User: The target is antibiotic biosynthesis monooxygenase from Actinomycetes.

Target sequence: MYVCVNRIRVIGSTEEYERVYREGSDFMATLPGHVRHKLLRSQREPAVYFSVAEWTDAESYRRMCEVPKVREIFDQVSDIIELENHECLIAYQGE

Starting antibody Fv, VH and VL: VH: EVQLVESGGGLIQPGGSLRLSCSASEFTVSRYIMTWVRQAPGKGLEWVSIIYVRGSTNYADSVKGRFSISRDDSRNTLYLQMNSLRAEDTAVYYCARNDFNPFSRPGSFTISIWGQGTMVTVSS VL: QSALTQPPSASGSPGQSVTISCTGTRSDIVNIDSISWYQQHPGKAPKLIISEGNKRPSGVPARFSGSKSGNRASLTVSGLQTEDEADYYCSSYDRKLRQLVFGTGTKVTVL

Co-folded model of the target and the binder:
Amino acid sequence: MYVCVNRIRVIGSTEEYERVYREGSDFMATLPGHVRHKLLRSQREPAVYFSVAEWTDAESYRRMCEVPKVREIFDQVSDIIELENHECLIAYQGE
Amino acid sequence: EVQLVESGGGLIQPGGSLRLSCSASEFTVSRYIMTWVRQAPGKGLEWVSIIYVRGSTNYADSVKGRFSISRDDSRNTLYLQMNSLRAEDTAVYYCARNDFNPFSRPGSFTISIWGQGTMVTVSS
Amino acid sequence: QSALTQPPSASGSPGQSVTISCTGTRSDIVNIDSISWYQQHPGKAPKLIISEGNKRPSGVPARFSGSKSGNRASLTVSGLQTEDEADYYCSSYDRKLRQLVFGTGTKVTVL
Repeated sequence: MYVCVNRIRVIGSTEEYERVYREGSDFMATLPGHVRHKLLRSQREPAVYFSVAEWTDAESYRRMCEVPKVREIFDQVSDIIELENHECLIAYQGE
Repeated sequence: EVQLVESGGGLIQPGGSLRLSCSASEFTVSRYIMTWVRQAPGKGLEWVSIIYVRGSTNYADSVKGRFSISRDDSRNTLYLQMNSLRAEDTAVYYCARNDFNPFSRPGSFTISIWGQGTMVTVSS
Repeated sequence: QSALTQPPSASGSPGQSVTISCTGTRSDIVNIDSISWYQQHPGKAPKLIISEGNKRPSGVPARFSGSKSGNRASLTVSGLQTEDEADYYCSSYDRKLRQLVFGTGTKVTVL
């Protein structure tokens, strides 16, 4: 399981960011290796989001990142987001 | 073939104005992040301006207030309006298409497509 | 003014390797995972040769590679050929200023 965690600060319309995220996530869900995703609103930092996306493996995630339509969708918010991407493996899973 | 073709360069006196055009083939300009980059003779590459998919813009400090980037969706063309030209604006001007990758750390802007360039000479 | 510094020149004989560094003059600006590299022959437009630090676009020879060590990006040209003689520029995006930044450029000479 390959887990991608992003911290996103929105410096423009949060409504527009959420719309575009939904469009992008719905498309990514049609791609091989997608497992699930969540977009989380921070309750402590205004206009900050965390996304958590699970892929079956790193290769399926890498192939998704190279799909032109994924980039075209997210280009719509390139000027209103600051993003910090973390590609993770599960180091520990609790009960 | 995906191509960008610049036009509108030439010789102009200081204080004059020019509008550069950049025609795109085989892709829609308004669906991509577009950039102007210039290169003075014998010098390095200098970023000039950017227009994002939603139409917001930014400029290098050296041209801010004098240059304006725009696009015309019906003509599939990017423009650079250059006013109050100075000798230091003398350069080859390249039109360029950016690819934004939101999944790199941090997100990356890469220029995948360059035009051939058009020369602007500002001289008395 | 560039926030990315490169050596002004580098040289090698055919078959040798040449490595070009790209260093931020302000460490808070340089993102080595997002550095791109461009090759420019005299009188020609630049051409993308490395994206996102180490990715090679289709059609770029395998002898071109990107790497990082600490907070510096590097372009390596192995098996140097005469057509590799060109200017090379690194580039990154400054998120605070929302501007693209180009390195100072490196002229590679094939001896």

All structures and all effects on binding here are computed rather than measured.

Numbering each chain sequentially, what does VH Arg105→Leu do?

Reply: The candidate ranks about level with the start. Neither design is placed reliably on the target, so there are no contacts to compare at this CDR-H3 position. Arg105 stays.

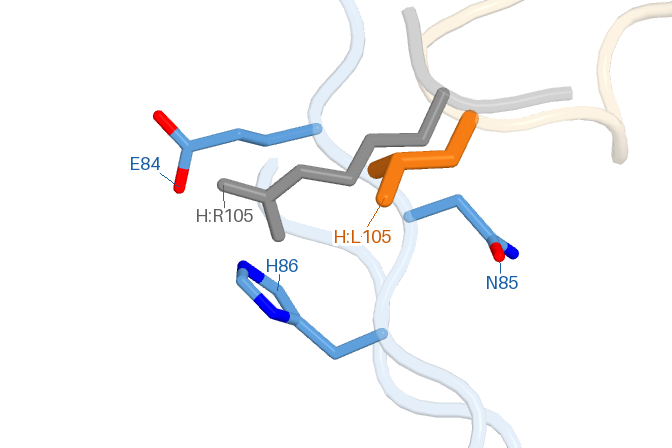
VH Arg105→Leu, with the old side chain gray, the new one orange, and target Glu84, Asn85 and His86 blue. These views use one predicted model apiece and draw its polar contacts as dashes; a bond that most other predictions lack is treated as absent in the text.

User: What about VH Arg105→Tyr?

Reply: Predicted affinity rises, making this the best design so far. A credible binding arrangement now emerges, with VH Tyr105 resting against Glu84 on a target strand. Since leucine brings no such gain, a flat aromatic ring may suit this surface better than hydrophobic bulk alone.

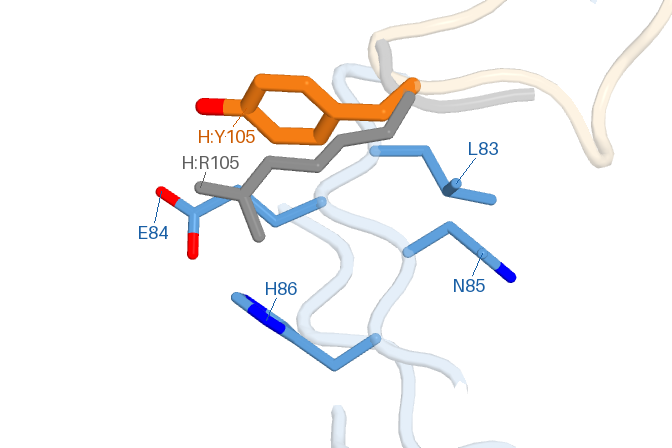
VH Arg105→Tyr with target Leu83, Glu84, Asn85 and His86.

User: On that design, how do VH Arg54→Ala, Ser56→Asp and Pro106→Thr fare?

Reply: The candidate ranks lower and is dropped. Beforehand, in CDR-H2, Arg54 lies against target Gln76 and Ser56 hydrogen-bonds to target Asp79, while CDR-H3 Pro106 grazes target Leu83. Afterward, the antibody's placement is uncertain. Putting a carboxylate beside target Asp79 could cause repulsion, though that edit is not tested alone.

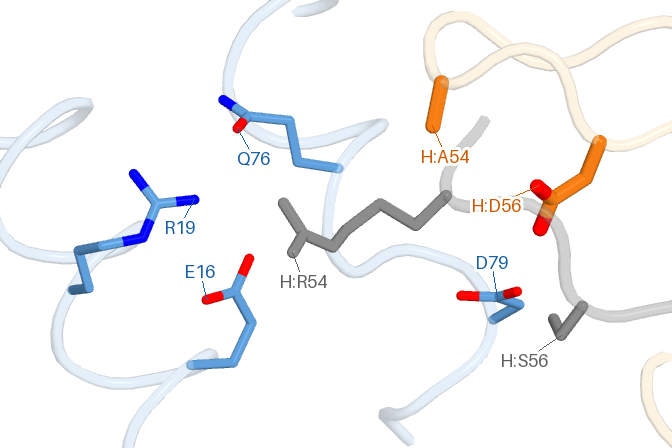
VH Arg54→Ala and Ser56→Asp with target Glu16, Arg19, Gln76 and Asp79.

User: What happens with VL Val30→Ile?

Reply: Predicted affinity is essentially unchanged. Neither side chain keeps a contact with the target from this CDR-L1 position, so the extra carbon presumably has nothing to engage. Valine is retained.

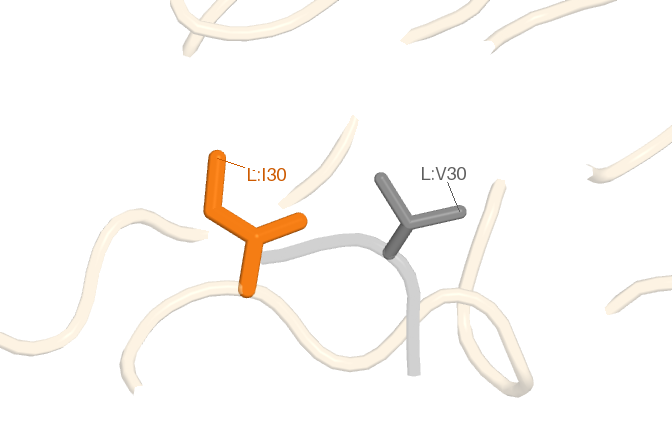
VL Val30→Ile, with the old binder laid onto the new pose and no target residue close enough to draw.

User: And VH Ser104→Ala?

Reply: The calculation has no real preference, so the edit is not adopted. Neither residue touches the target consistently from this spot in CDR-H3. Elsewhere, VH Arg54 gains a hydrogen bond to target Gln76 and VL Arg98 meets target Asp79, without improving the ranking.

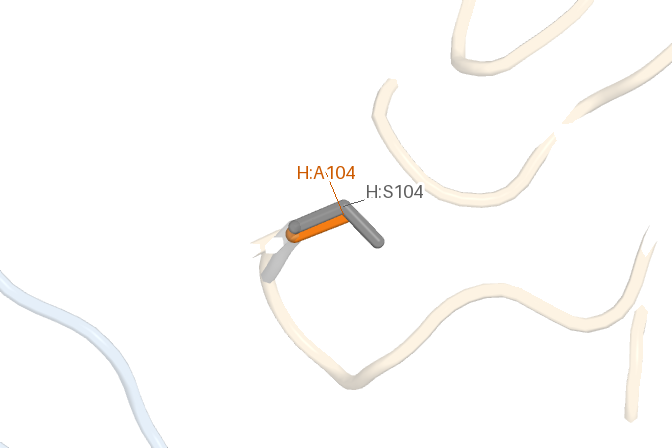
VH Ser104→Ala, with no target residue near enough to show.

User: How does VL Arg95→Asn compare?

Reply: It ranks about the same, and arginine stays. In CDR-L3, Arg95 only brushes target Glu82, and asparagine has no lasting contact. VH Ile33 and Val53 pick up packing against target Asp75 and Gln76, respectively. Despite their opposite charges, the arginine and glutamate seem to contribute little as a pair.

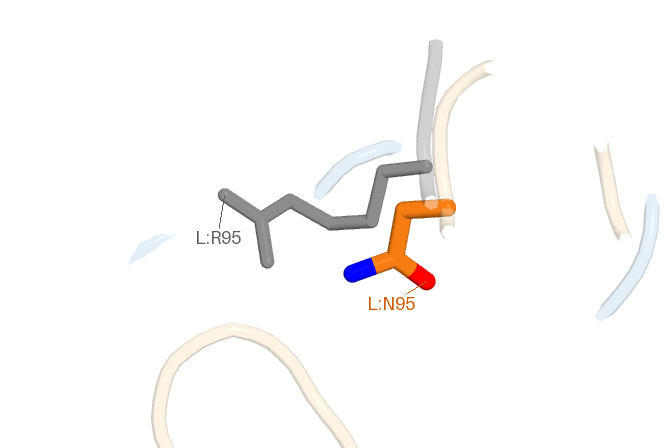
VL Arg95→Asn, with no target residue within drawing range.

User: What of VH Tyr52→Asn and Phe103→His with VL Arg98→Ile?

Reply: Predicted affinity falls sharply, and the edits are discarded. In the best design so far, CDR-H3 Phe103 nestles among Met64, Cys65, Val70 and Phe74 on the target's helices. CDR-H2 Tyr52 rests on target Asp79, and CDR-L3 Arg98 on target Ile11. The candidate has no dependable pose. Histidine may be too polar for that hydrophobic patch, but the other edits could share the blame.

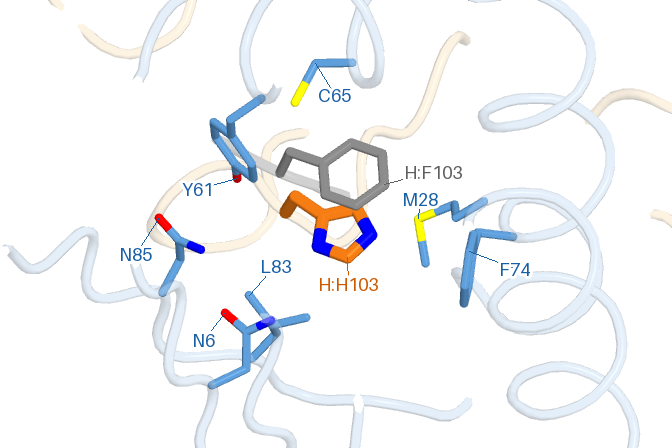
VH Phe103→His with target residues including Tyr61, Cys65, Phe74 and Leu83.

User: How about VH Arg31→Pro, Phe103→Asp and Phe109→Trp?

Reply: This candidate is strongly disfavored by the calculation and is set aside. Before the edits, CDR-H1 Arg31 forms a salt bridge with target Glu72, VH Phe103 occupies the hydrophobic patch, and CDR-H3 Phe109 leans on target Ser78. With them, no reliable complex emerges. Burying aspartate among nonpolar residues is probably costly, and proline cannot make the salt bridge, but these effects cannot be separated.

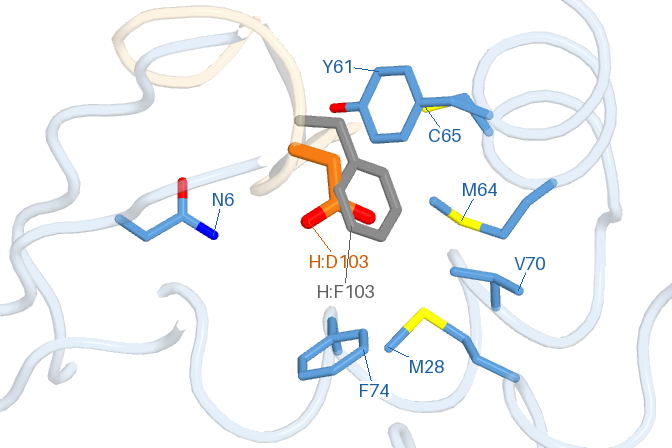
VH Phe103→Asp with target residues including Met64, Cys65, Val70 and Phe74.

User: What do VH Arg31→Tyr, Tyr52→Leu and Tyr105→His give?

Reply: The result is inferior by the score, so none is kept. The original residues contact target Glu72, Asp79 and Glu84, respectively, whereas their replacements cannot be placed with confidence. Removing a positive charge while replacing both tyrosine rings may loosen several parts of the interface at once.

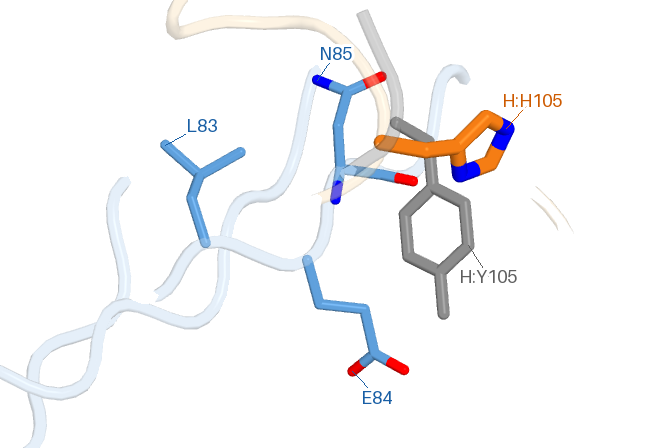
VH Tyr105→His with target Leu83, Glu84 and Asn85.

User: And VH Tyr105→Phe alone?

Reply: Predicted affinity holds about steady, and tyrosine stays. Phenylalanine lies against target Glu84 as tyrosine does, suggesting that the ring matters more than its hydroxyl in this design. Elsewhere, VH Val53 gains contact with target Gln76, while VH Arg31 loses its salt bridge to target Glu72.

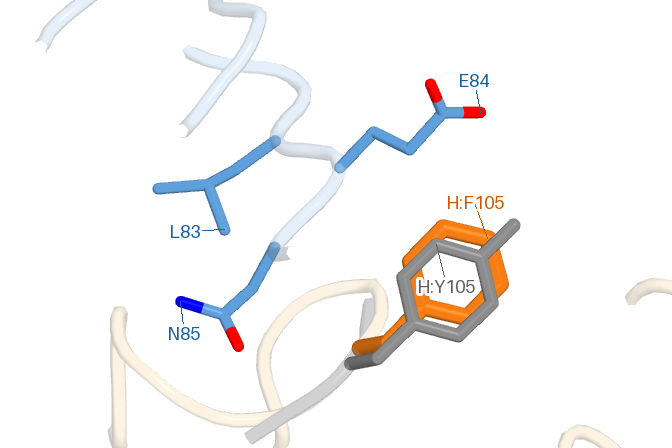
VH Tyr105→Phe beside target Leu83, Glu84 and Asn85.

User: How do VH Ser56→Thr, Phe103→Ile and Phe109→Leu fare?

Reply: Predicted affinity is lower, and the edits are left behind. The old residues supply the hydrogen bond to target Asp79 and the packing on the hydrophobic patch and target Ser78. The candidate's binding arrangement is unresolved. Each edit preserves polar or nonpolar character, so shape probably matters too at one or more of these positions.

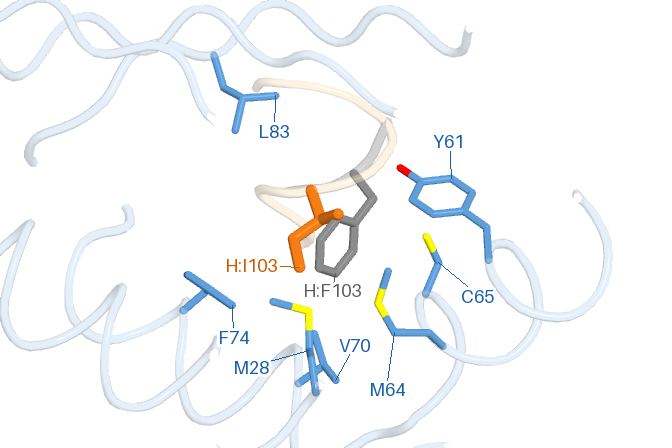
VH Phe103→Ile with target residues including Met64, Cys65, Val70 and Phe74.

User: What does VH Phe100→Tyr do?

Reply: It roughly ties with the best design so far, which keeps phenylalanine. Either ring at this CDR-H3 position sits against target Asp75 and Ser78. The added hydroxyl appears to be accommodated without finding a new partner.

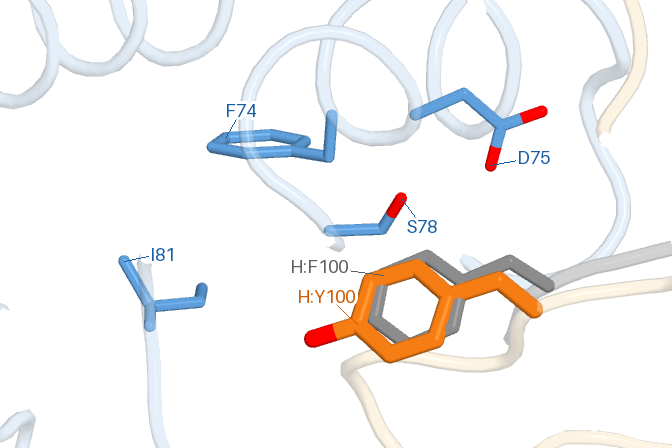
VH Phe100→Tyr with target Phe74, Asp75, Ser78 and Ile81.

User: What about VH Arg54→Tyr and Pro102→Val with VL Arg98→Pro?

Reply: The candidate ranks far lower and is rejected. Previously, VH Arg54 meets target Gln76, CDR-H3 Pro102 meets target Phe74, and VL Arg98 meets target Ile11. The new placement is too uncertain to assign contacts. Proline restricts the backbone, so removing it from one loop and adding it to another might reshape both, although no edit is isolated.

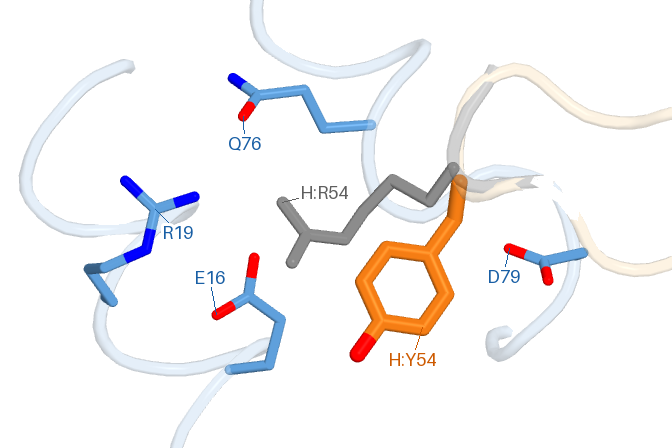
VH Arg54→Tyr, with the variant laid onto the earlier design's pose, near target Glu16, Arg19, Gln76 and Asp79.

User: And VH Arg31→Lys, Arg54→Lys and Pro106→Arg?

Reply: Predicted affinity rises greatly, and this becomes the best design so far. VH Lys54 keeps arginine's packing against target Gln76, hydrogen-bonds to it, and forms a salt bridge with target Glu16, albeit near the like charge of target Arg19. VH Arg106 lies against target Glu84, where proline only skimmed target Leu83. VH Lys31 trades the salt bridge for glancing contact with target Glu72 and Asp75.

Nearby, VH Pro102, Ser104 and Tyr105 gain hydrogen bonds to target Asn85 that involve backbone atoms, on both sides in the case of Tyr105. Replacing proline may let CDR-H3 settle along the target strand, but the credit belongs to the edits as a group.

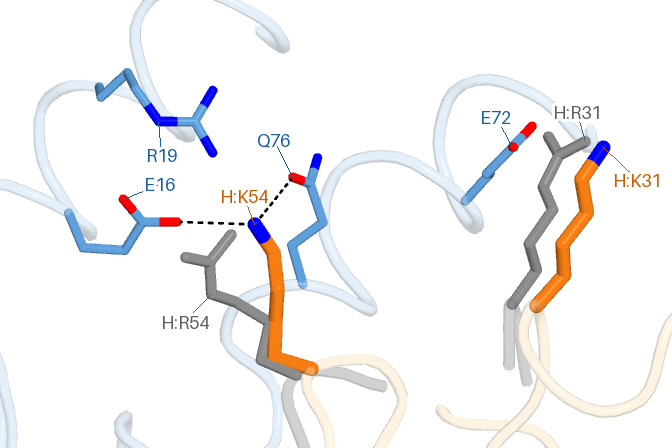
VH Arg54→Lys and Arg31→Lys with target Glu16, Arg19, Glu72 and Gln76.

User: From there, what do VH Tyr32→Ser, Ser104→Ala and Ser112→Asp do?

Reply: The candidate is superior by the score and takes over as the best design so far. Position 32 in CDR-H1 and position 112 in CDR-H3 have no persistent target contact before or after. VH Ala104 keeps serine's backbone hydrogen bond to target Asn85, which needs no hydroxyl.

Elsewhere, VH Asp99 gains a salt bridge with target Arg71. The edited residues' own contacts do not explain the gain, so an indirect effect on loop positioning is possible. The alanine edit alone is neutral in the earlier design, but its share here is unknown.

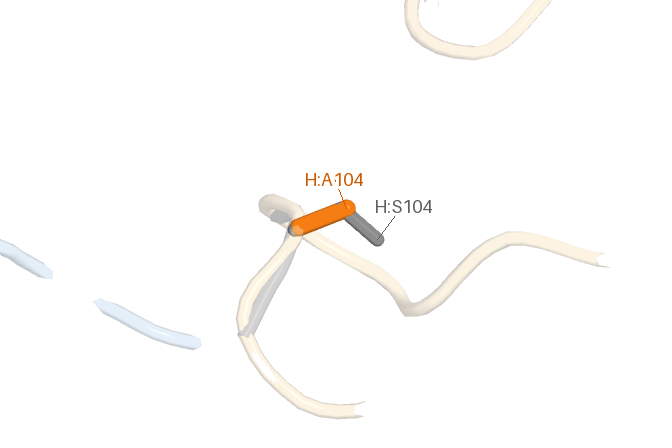
VH Ser104→Ala, with no target residue close enough to appear.

User: How does VH Phe103→Leu compare?

Reply: Predicted affinity is much lower, so phenylalanine stays. Leucine still reaches target Met64 and Cys65 but loses target Val70 and Phe74. Here the effect of position 103 is isolated, and being hydrophobic is apparently not enough. The broad ring seems necessary to span the patch, which also fits the losses in candidates carrying histidine, aspartate or isoleucine there.

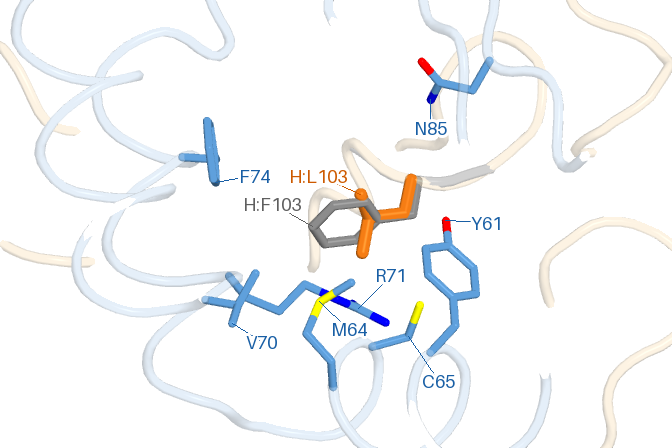
VH Phe103→Leu with target residues including Met64, Cys65, Val70 and Phe74.

User: What happens with VH Val53→Met, Phe100→Tyr and Asn101→Gly?

Reply: The calculation strongly disfavors them, and they are not carried forward. In CDR-H2, Met53 touches target Asp75 and Gln76 as valine does. In CDR-H3, Tyr100 keeps target Ser78 but loses target Phe74 and Ile81, and Gly101 gives up asparagine's packing on target Arg71.

The antibody also shifts. VH Lys31 loses the salt bridge it has to target Glu72 in the best design so far, VH Pro102 loses its bond to target Asn85, and VH Phe103 leaves target Val70. VH Arg97 approaches the similarly charged target Arg71. Glycine may loosen the loop, though tyrosine, tolerated earlier, could also fit this interface less well.

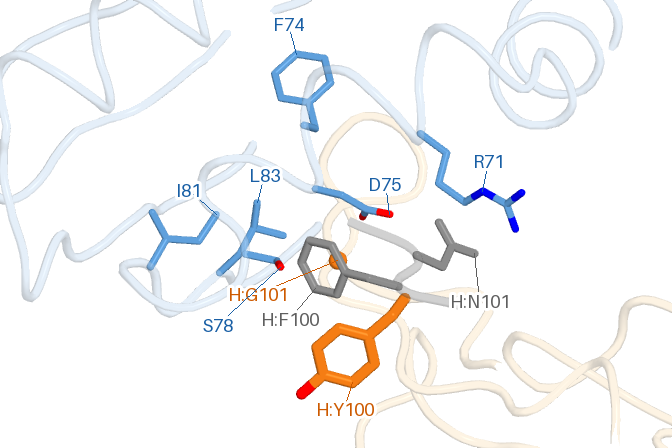
VH Phe100→Tyr and Asn101→Gly with target residues including Arg71, Phe74, Ser78 and Ile81.

User: What of VH Asn101→Ser, Arg106→Gly and Phe109→Trp?

Reply: This candidate is far inferior by the score and is dropped. VH Ser101 no longer holds contact with target Arg71. VH Arg106 has a salt bridge to target Glu84 in the best design so far, which glycine exchanges for a hydrogen bond between its backbone and that of target Leu83. VH Trp109 stays against target Ser78.

VH Pro102 and Ala104 also lose their hydrogen bonds to target Asn85, as does VH Tyr105 to target Glu84. Together, the edits seem to disturb the loop's fit along the strand.

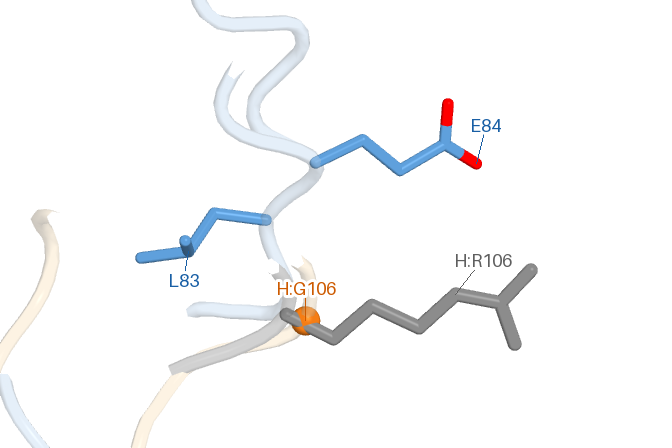
VH Arg106→Gly with target Leu83 and Glu84.

User: Which design is best overall, and what does this target want from a binder?

Reply: The best carries VH Arg31→Lys, Tyr32→Ser, Arg54→Lys, Ser104→Ala, Arg105→Tyr, Pro106→Arg and Ser112→Asp, with VL unchanged. Its predicted affinity is far higher than the start's, and its interface is modelled with confidence.

Its sequence: VH: EVQLVESGGGLIQPGGSLRLSCSASEFTVSKSIMTWVRQAPGKGLEWVSIIYVKGSTNYADSVKGRFSISRDDSRNTLYLQMNSLRAEDTAVYYCARNDFNPFAYRGSFTIDIWGQGTMVTVSS VL: QSALTQPPSASGSPGQSVTISCTGTRSDIVNIDSISWYQQHPGKAPKLIISEGNKRPSGVPARFSGSKSGNRASLTVSGLQTEDEADYYCSSYDRKLRQLVFGTGTKVTVL

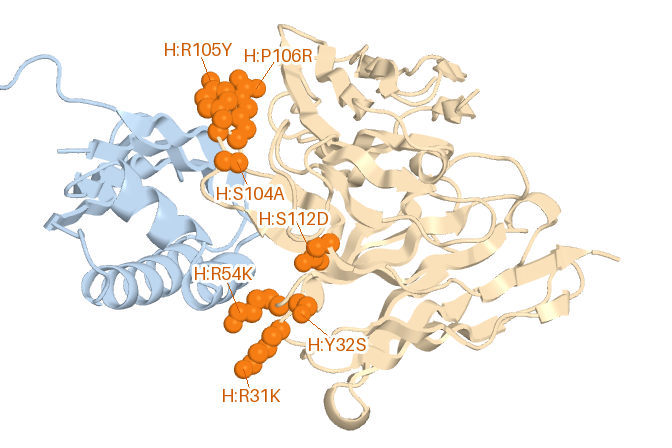
The whole final complex, with the target pale blue, the binder pale orange and side chains that differ from the start as orange spheres.

The predictions favor a CDR-H3 that covers the hydrophobic patch on the target's helices while hydrogen-bonding through its backbone to target Asn85. The clearest preferences are for phenylalanine at VH 103, spanning target Met64, Cys65, Val70 and Phe74, and tyrosine or phenylalanine at VH 105, against target Glu84. VH Phe100, Asn101, Pro102 and Phe109 provide the surrounding packing.

Around that core, the favored design pairs opposite charges: VH Lys31, Lys54 and Arg106 with target Glu72, Glu16 and Glu84, respectively, and VH Asp99 with target Arg71. VH Tyr52, VH Ser56 and VL Arg98 gather at target Asp79. Support for these residues comes from modelled contacts and grouped edits, so their individual worth is less certain.

The predictions argue most directly against a smaller, nonaromatic side chain at VH 103. More tentatively, they disfavor polar residues there, an acid facing target Asp79, and glycine at VH 101 or 106, where it accompanies the loss of backbone bonding to target Asn85.